Sequence changes in a minibinder modelled against Avd

Avd is a bacterial accessory protein of a diversity-generating retroelement. The site considered here lay on its helices, where lysines and arginines mingled with glutamates, hydrophobic residues and several glycines. All structures and binding outcomes described here came from computation, and none was measured.

The target sequence was: MKESPIFVKTYDYTKWLLEHTIKFPKSQRFVMAKRVEEAALNFHDLLLLAVKEDKDKKAVLNQASFELERLKHYMRLCKDLNIISLNQYEFSSKEIVGIGRLLGGWLKKLQ

The 77-residue binder started as: DDFDFDFDDDDDFDFDDDDALDALIDAIFALIRRLGPRGRRLRAALLYLFENEIDFDTPEAFRALKRIYRAAKRLAA

Here is the predicted structure of the unmutated complex.
Amino acid sequence: MKESPIFVKTYDYTKWLLEHTIKFPKSQRFVMAKRVEEAALNFHDLLLLAVKEDKDKKAVLNQASFELERLKHYMRLCKDLNIISLNQYEFSSKEIVGIGRLLGGWLKKLQ
Amino acid sequence: DDFDFDFDDDDDFDFDDDDALDALIDAIFALIRRLGPRGRRLRAALLYLFENEIDFDTPEAFRALKRIYRAAKRLAA
Repeated sequence: MKESPIFVKTYDYTKWLLEHTIKFPKSQRFVMAKRVEEAALNFHDLLLLAVKEDKDKKAVLNQASFELERLKHYMRLCKDLNIISLNQYEFSSKEIVGIGRLLGGWLKKLQ
Repeated sequence: DDFDFDFDDDDDFDFDDDDALDALIDAIFALIRRLGPRGRRLRAALLYLFENEIDFDTPEAFRALKRIYRAAKRLAA
């Protein structure tokens, strides 16, 4: 499964995220930047694991869904704390929905 | 408009067509951007849907998107 849309979108979003968390205020970079970065990287790691997993693939993807949900909540908090702009939050929200739809499609195929 | 959607029949739209849904979402954002402050309530409604729907896999979520699109089109007219 080369160049699957979910991996392309996840890579592009993660790159965008890392380019922006480096600009977070120092007072919040250690906590908030770390939280959003970890959620995004964990999500990507779980997608990679799901490709390799034969028997537990659905469980791994459900864990990925949780990491994506965590990411949504942390990005909302970043917006509420004015760490990111409303425009950045809009872009992030649109990309997360797109990734979530691709994940949902993958989960449906496993049923 | 490149993304003008026809919503004459709600049940005929393919909810699993990711390209069509992405195009609808892009069209809504484009209209809201053109509206500026006048689109503020519609932007809030769209973001609320995103916060509560990960994959838009229910007819109710899709109908909410269509309502926002139609409202944005009317305001932009």

The starting binder had no reliable modelled position on Avd. Each round mutated the working design, meaning the best binder so far, and was judged against it.

Round 1 changed arginine 43 to tyrosine in the binder's second helix, and predicted binding was reduced. Neither version docked convincingly, so no contact could explain the loss, and arginine stayed.

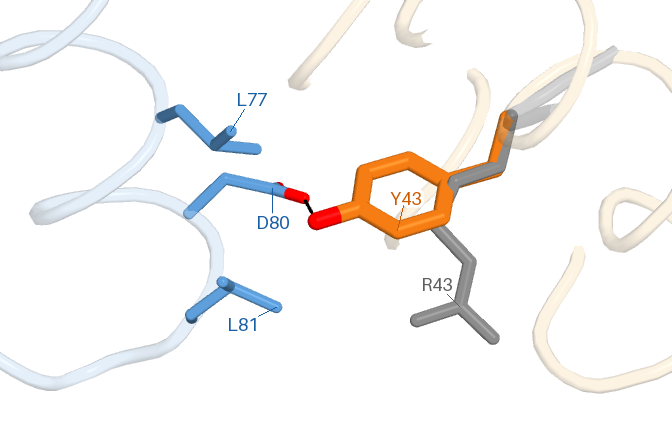
Arginine 43 to tyrosine near target Leu77, Asp80 and Leu81, with the old side chain gray, the new one orange and target residues blue. Here and below, any dashes link polar atoms that lie close in one sampled model; the description keeps to bonds found in a majority of the models.

Round 2 mutated alanine 61 to phenylalanine in the third helix, which improved predicted binding. A defined complex emerged, with the ring resting on target Val97. The larger side chain probably supplied a hydrophobic anchor that a methyl group could not. This became the working design.

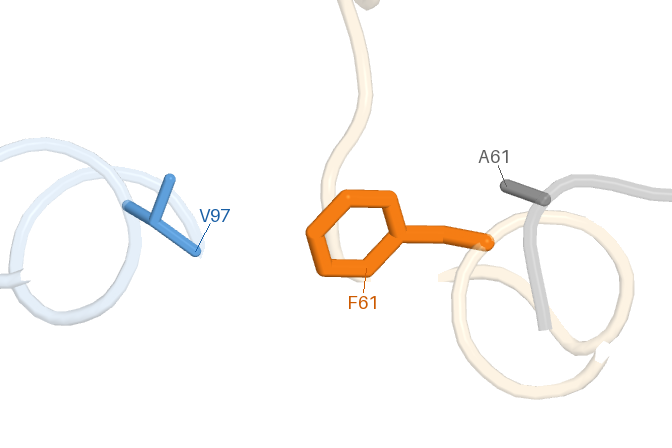
Alanine 61 to phenylalanine beside target Val97.

Round 3 combined aspartate 16 to serine, aspartate 22 to lysine and phenylalanine 61 to alanine. It underperformed badly in silico and was dropped. The variant no longer docked reliably, having given up both the ring against target Val97 and the acid paired with target Lys9. Either change could have contributed, as could the loss of Asp16, which had grazed target Arg101.

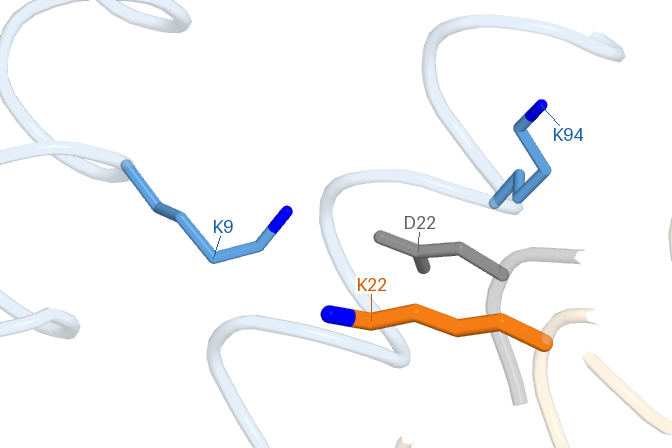
Aspartate 22 to lysine with target Lys9 and Lys94.

In round 4, aspartate 22 to asparagine in the first helix left predicted binding essentially unchanged. The salt bridge to target Lys9 gave way to faint contact with Lys9 and Lys94, suggesting that this charge pair contributed little. Aspartate was retained.

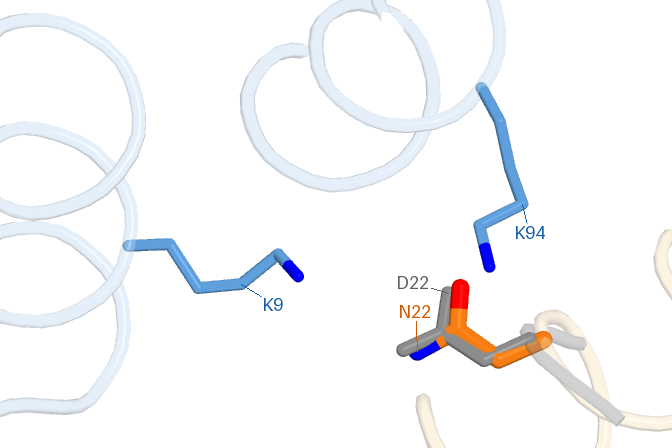
Aspartate 22 to asparagine with target Lys9 and Lys94.

Round 5 introduced phenylalanine 15 to leucine, arginine 33 to glutamate and glutamate 51 to tyrosine, and predicted binding fell. In the second helix, Glu51 had formed a salt bridge with target Arg76 and a hydrogen bond with target Tyr89. Tyrosine lost both, although it reached target His73. Position 15 also lost a backbone hydrogen bond to target Arg101, so the cause was not isolated. The set was discarded.

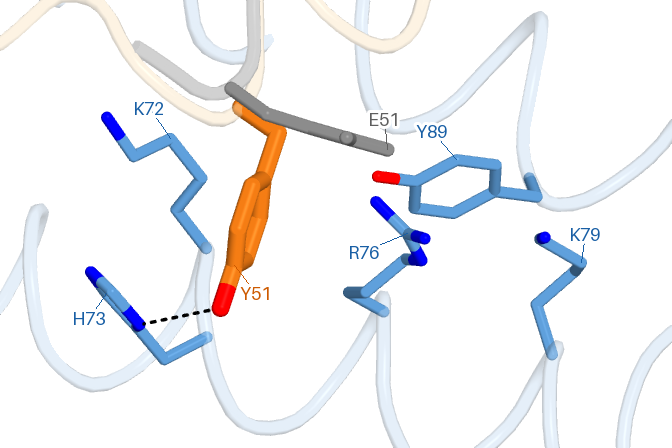
Glutamate 51 to tyrosine among target Lys72, His73, Arg76 and Tyr89.

Round 6 brought phenylalanine 15 to tryptophan, leucine 21 to lysine and phenylalanine 56 to leucine. This variant underperformed in silico and was set aside. In the loop before the third helix, Phe56 had covered target Val97, Gly100 and Arg101, whereas leucine reached only Val97. Lys21 placed a positive charge near the same arginine, and Trp15 made no lasting contact. Reduced coverage and repulsion were both plausible costs.

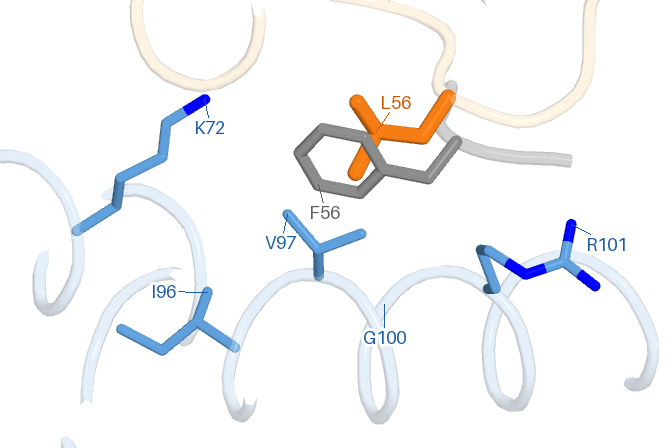
Phenylalanine 56 to leucine near target Val97, Gly100 and Arg101.

Round 7, phenylalanine 29 to lysine in the first helix, reduced predicted binding. The ring had lain against target Glu90, and without it the binder found no dependable position. Although lysine could in principle pair with glutamate, the broad packing surface apparently mattered more, and phenylalanine remained.

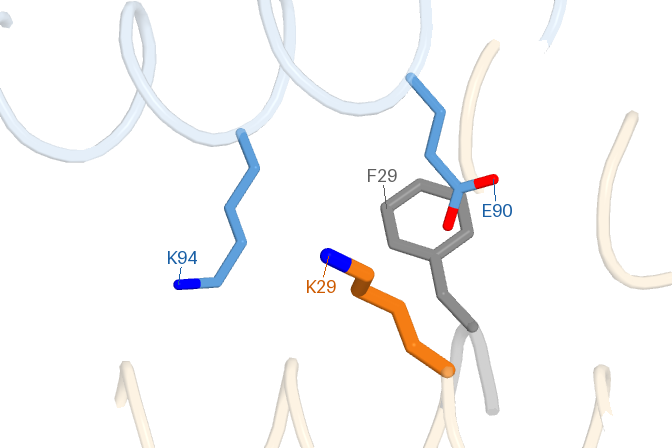
Phenylalanine 29 to lysine with target Glu90 and Lys94.

With phenylalanine 61 to methionine in round 8, predicted binding was again reduced. Methionine failed to hold target Val97, and the binder's nearby Asp57 lost its bonds to target Arg101 and Lys108. Hydrophobicity alone thus seemed insufficient at this position, and the ring was kept.

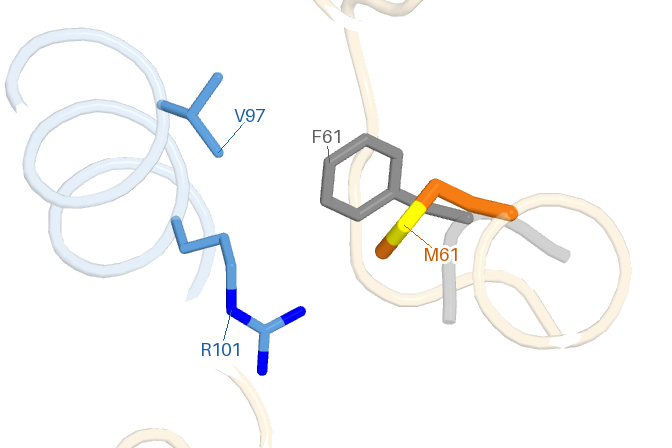
Phenylalanine 61 to methionine near target Val97 and Arg101.

Round 9 changed phenylalanine 56 to tyrosine, and the variant outperformed the working design in silico, replacing it. The ring still covered target Val97, Gly100 and Arg101, while a new hydrogen bond reached target Lys72. The hydroxyl probably accounted for the gain by adding a polar contact without sacrificing that packing.

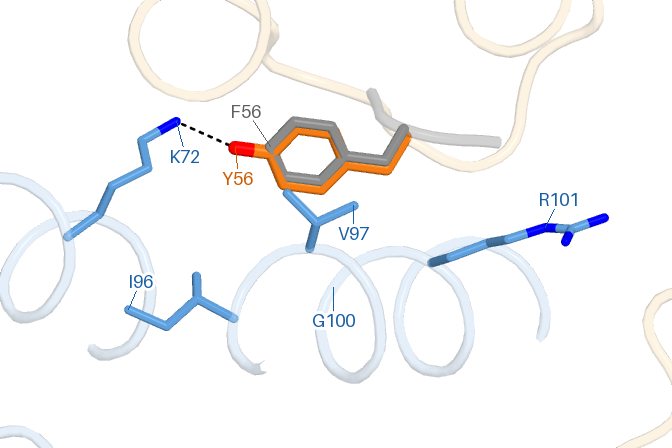
Phenylalanine 56 to tyrosine with target Lys72, Val97, Gly100 and Arg101.

Round 10 mutated the neighbouring aspartate 57 to tryptophan, reducing predicted binding. Aspartate had formed salt bridges with target Arg101 and Lys108 and a hydrogen bond to the backbone of target Gly105. Tryptophan packed broadly across this stretch but offered no charge, which the basic surroundings appeared to favor over bulk. Aspartate stayed.

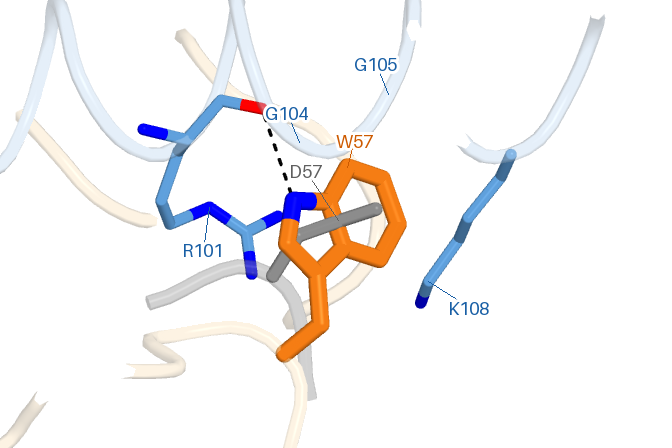
Aspartate 57 to tryptophan with target Arg101, Gly104, Gly105 and Lys108.

Round 11 combined phenylalanine 15 to asparagine, phenylalanine 29 to histidine and arginine 43 to aspartate. Predicted binding was sharply reduced, and all three were rejected. Arg43 had packed against target Leu86 and paired with target Glu90, so aspartate turned an attraction into a likely repulsion. His29 also shifted from that glutamate to target Lys94. A new backbone hydrogen bond between Asn15 and target Arg101 evidently did not compensate.

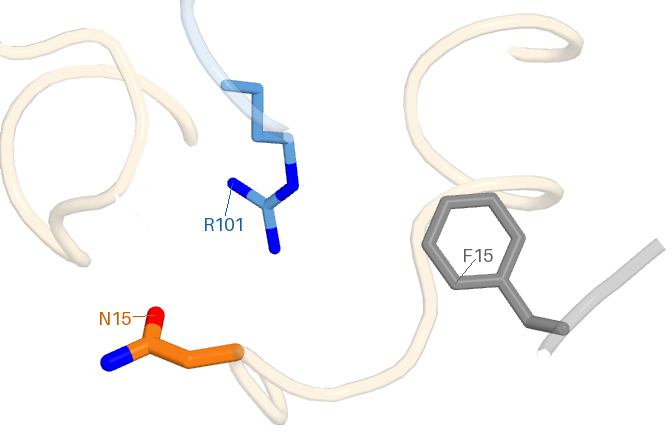
Phenylalanine 15 to asparagine near target Arg101.

In round 12, aspartate 9 to asparagine, phenylalanine 13 to tyrosine and phenylalanine 61 to tyrosine together underperformed by a wide margin in silico and were discarded. No credible complex remained. Asp9 had made no lasting contact, while Phe13 had touched target Ser4 and Phe61 target Val97. A hydroxyl might have been unwelcome at the latter hydrophobic contact, but it was not tested alone.

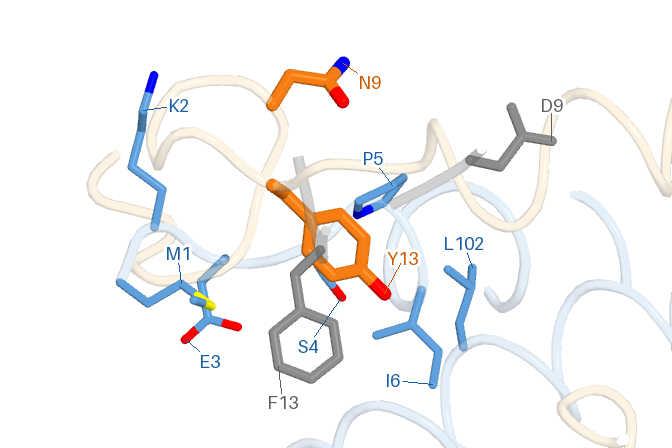
Phenylalanine 13 to tyrosine and aspartate 9 to asparagine near target residues including Ser4 and Pro5.

Round 13 tested phenylalanine 13 to asparagine by itself, and predicted binding was about the same. The contact between the binder's N-terminal loop and target Ser4 disappeared, implying that it was dispensable. The mutation was not adopted.

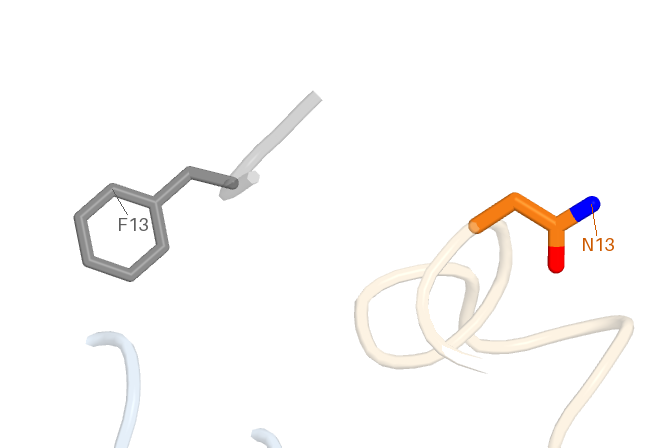
Phenylalanine 13 to asparagine, with no target residue close enough to draw.

Round 14 made phenylalanine 5 to tyrosine, phenylalanine 13 to leucine and phenylalanine 50 to leucine, with a reduction in predicted binding. Position 5 stayed clear of the target, and position 13 lost its seemingly minor contact. Leu50, in the second helix, still packed against target Ser93 and Val97 but lacked the earlier backbone hydrogen bond to target Lys72. The smaller side chain may have seated the helix differently. None was kept.

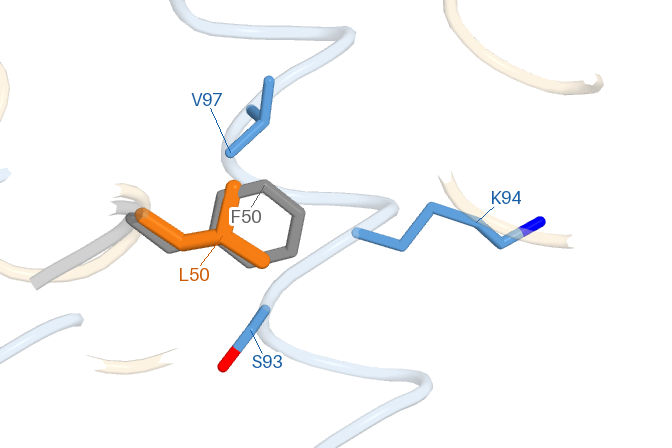
Phenylalanine 50 to leucine against target Ser93 and Val97.

Round 15 joined aspartate 22 to leucine, aspartate 26 to asparagine and phenylalanine 50 to tryptophan. Predicted binding dropped steeply, and the variant was abandoned. It had no reliable placement after losing the acids paired with target Lys9 and Lys94. Tryptophan may also have been too large for the space beside target Ser93 and Val97, though these effects could not be separated.

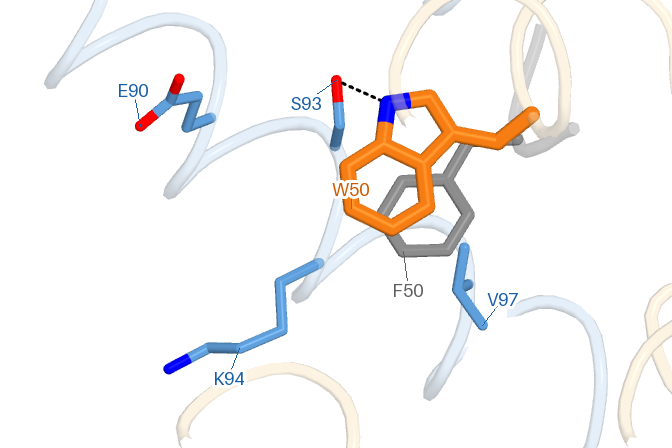
Phenylalanine 50 to tryptophan near target Ser93, Lys94 and Val97.

Round 16 combined phenylalanine 5 to tyrosine, leucine 35 to alanine and tyrosine 69 to arginine, and predicted binding improved. These positions, in the N-terminal loop, first helix and third helix respectively, made no sustained contact with Avd before or after. The contacts therefore left the gain unexplained, and all three mutations entered the working design together.

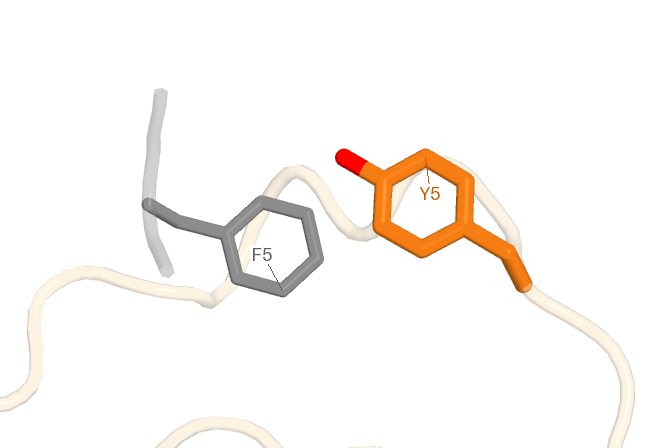
Phenylalanine 5 to tyrosine, with no target residue within drawing range.

Round 17 introduced aspartate 26 to serine, arginine 34 to alanine and aspartate 57 to glycine. The result underperformed in silico and was not retained. Ser26 only brushed target Lys94, and Gly57 scarcely reached target Arg101 and Lys108, while position 34 stayed off the interface. The lost salt bridges were the likeliest cause, consistent with the earlier replacement of Asp57.

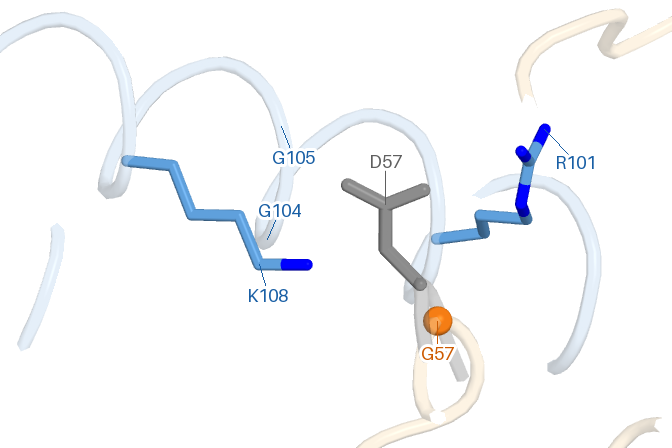
Aspartate 57 to glycine near target Arg101 and Lys108.

In round 18, aspartate 2 to alanine made no appreciable difference to predicted binding. Neither residue engaged the target from this end of the binder, and the working design stood.

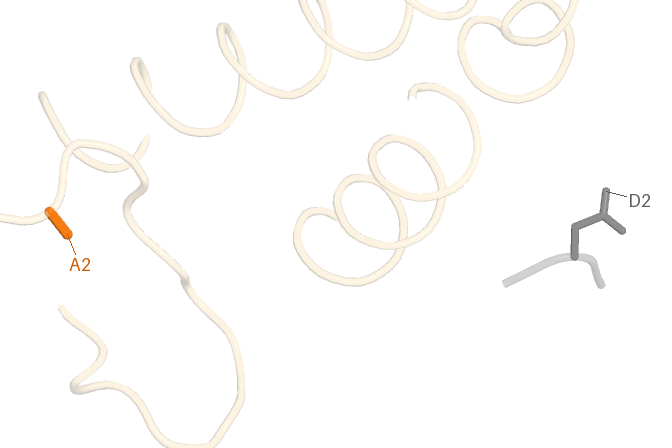
Aspartate 2 to alanine, with no target residue near enough to show.

Round 19 combined aspartate 17 to glutamate, isoleucine 25 to leucine and phenylalanine 61 to tyrosine. Predicted binding was greatly reduced, and the set was rejected. Leu25 still met target Lys94 and Tyr61 still met target Val97. A marginal contact from position 17 to target Arg101 vanished, as did the backbone hydrogen bond from the binder's Glu51 to target Lys72. These small changes hardly explained so large a loss, although both variants containing Tyr61 had fared poorly.

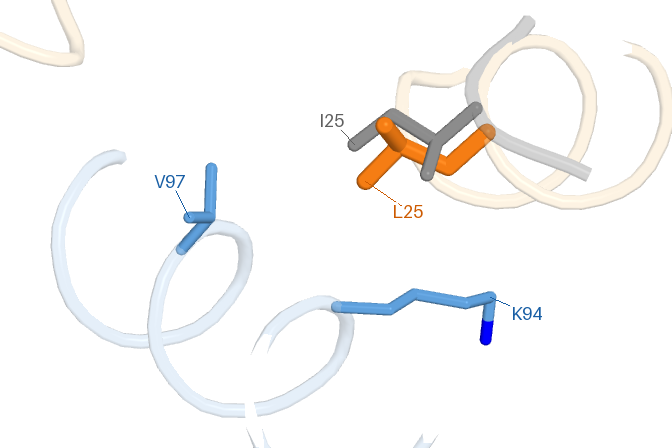
Isoleucine 25 to leucine beside target Lys94 and Val97.

The best design overall came from round 16 and carried Tyr5, Ala35, Tyr56, Phe61 and Arg69. It far outperformed the start in silico and had a confidently modelled interface.

Its sequence was: DDFDYDFDDDDDFDFDDDDALDALIDAIFALIRRAGPRGRRLRAALLYLFENEIDYDTPEFFRALKRIRRAAKRLAA

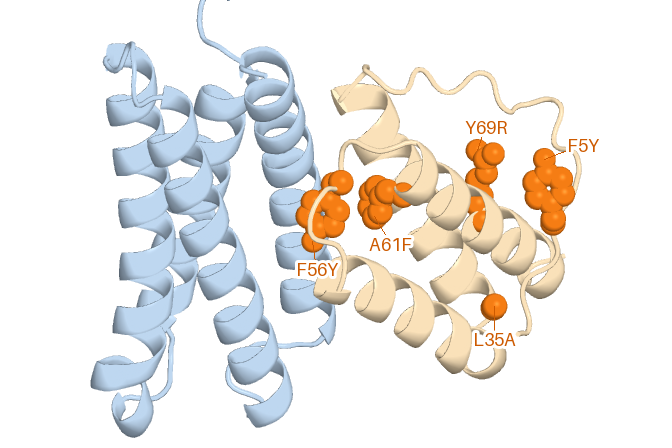
The final complex, with Avd pale blue, the binder pale orange and side chains differing from the start as orange spheres.

Taken together, the predictions favored an aromatic cluster around target Val97, formed by the binder's Phe50, Tyr56 and Phe61. Single mutations supported phenylalanine over alanine or methionine at 61, and tyrosine at 56, where it also reached target Lys72. Around this core they favored aspartate at 57, between target Arg101 and Lys108, and phenylalanine at 29, against target Glu90. Combined mutations gave more tentative support to the binder's Asp26 opposite target Lys94, Glu51 opposite target Arg76, and Arg43 opposite target Glu90. Positions 2, 13 and 22 each tolerated a substitution. The predictions weighed against removing the central rings or the charge at 57 and, less certainly, against tyrosine at 61 or like charges facing target Glu90 and Arg101.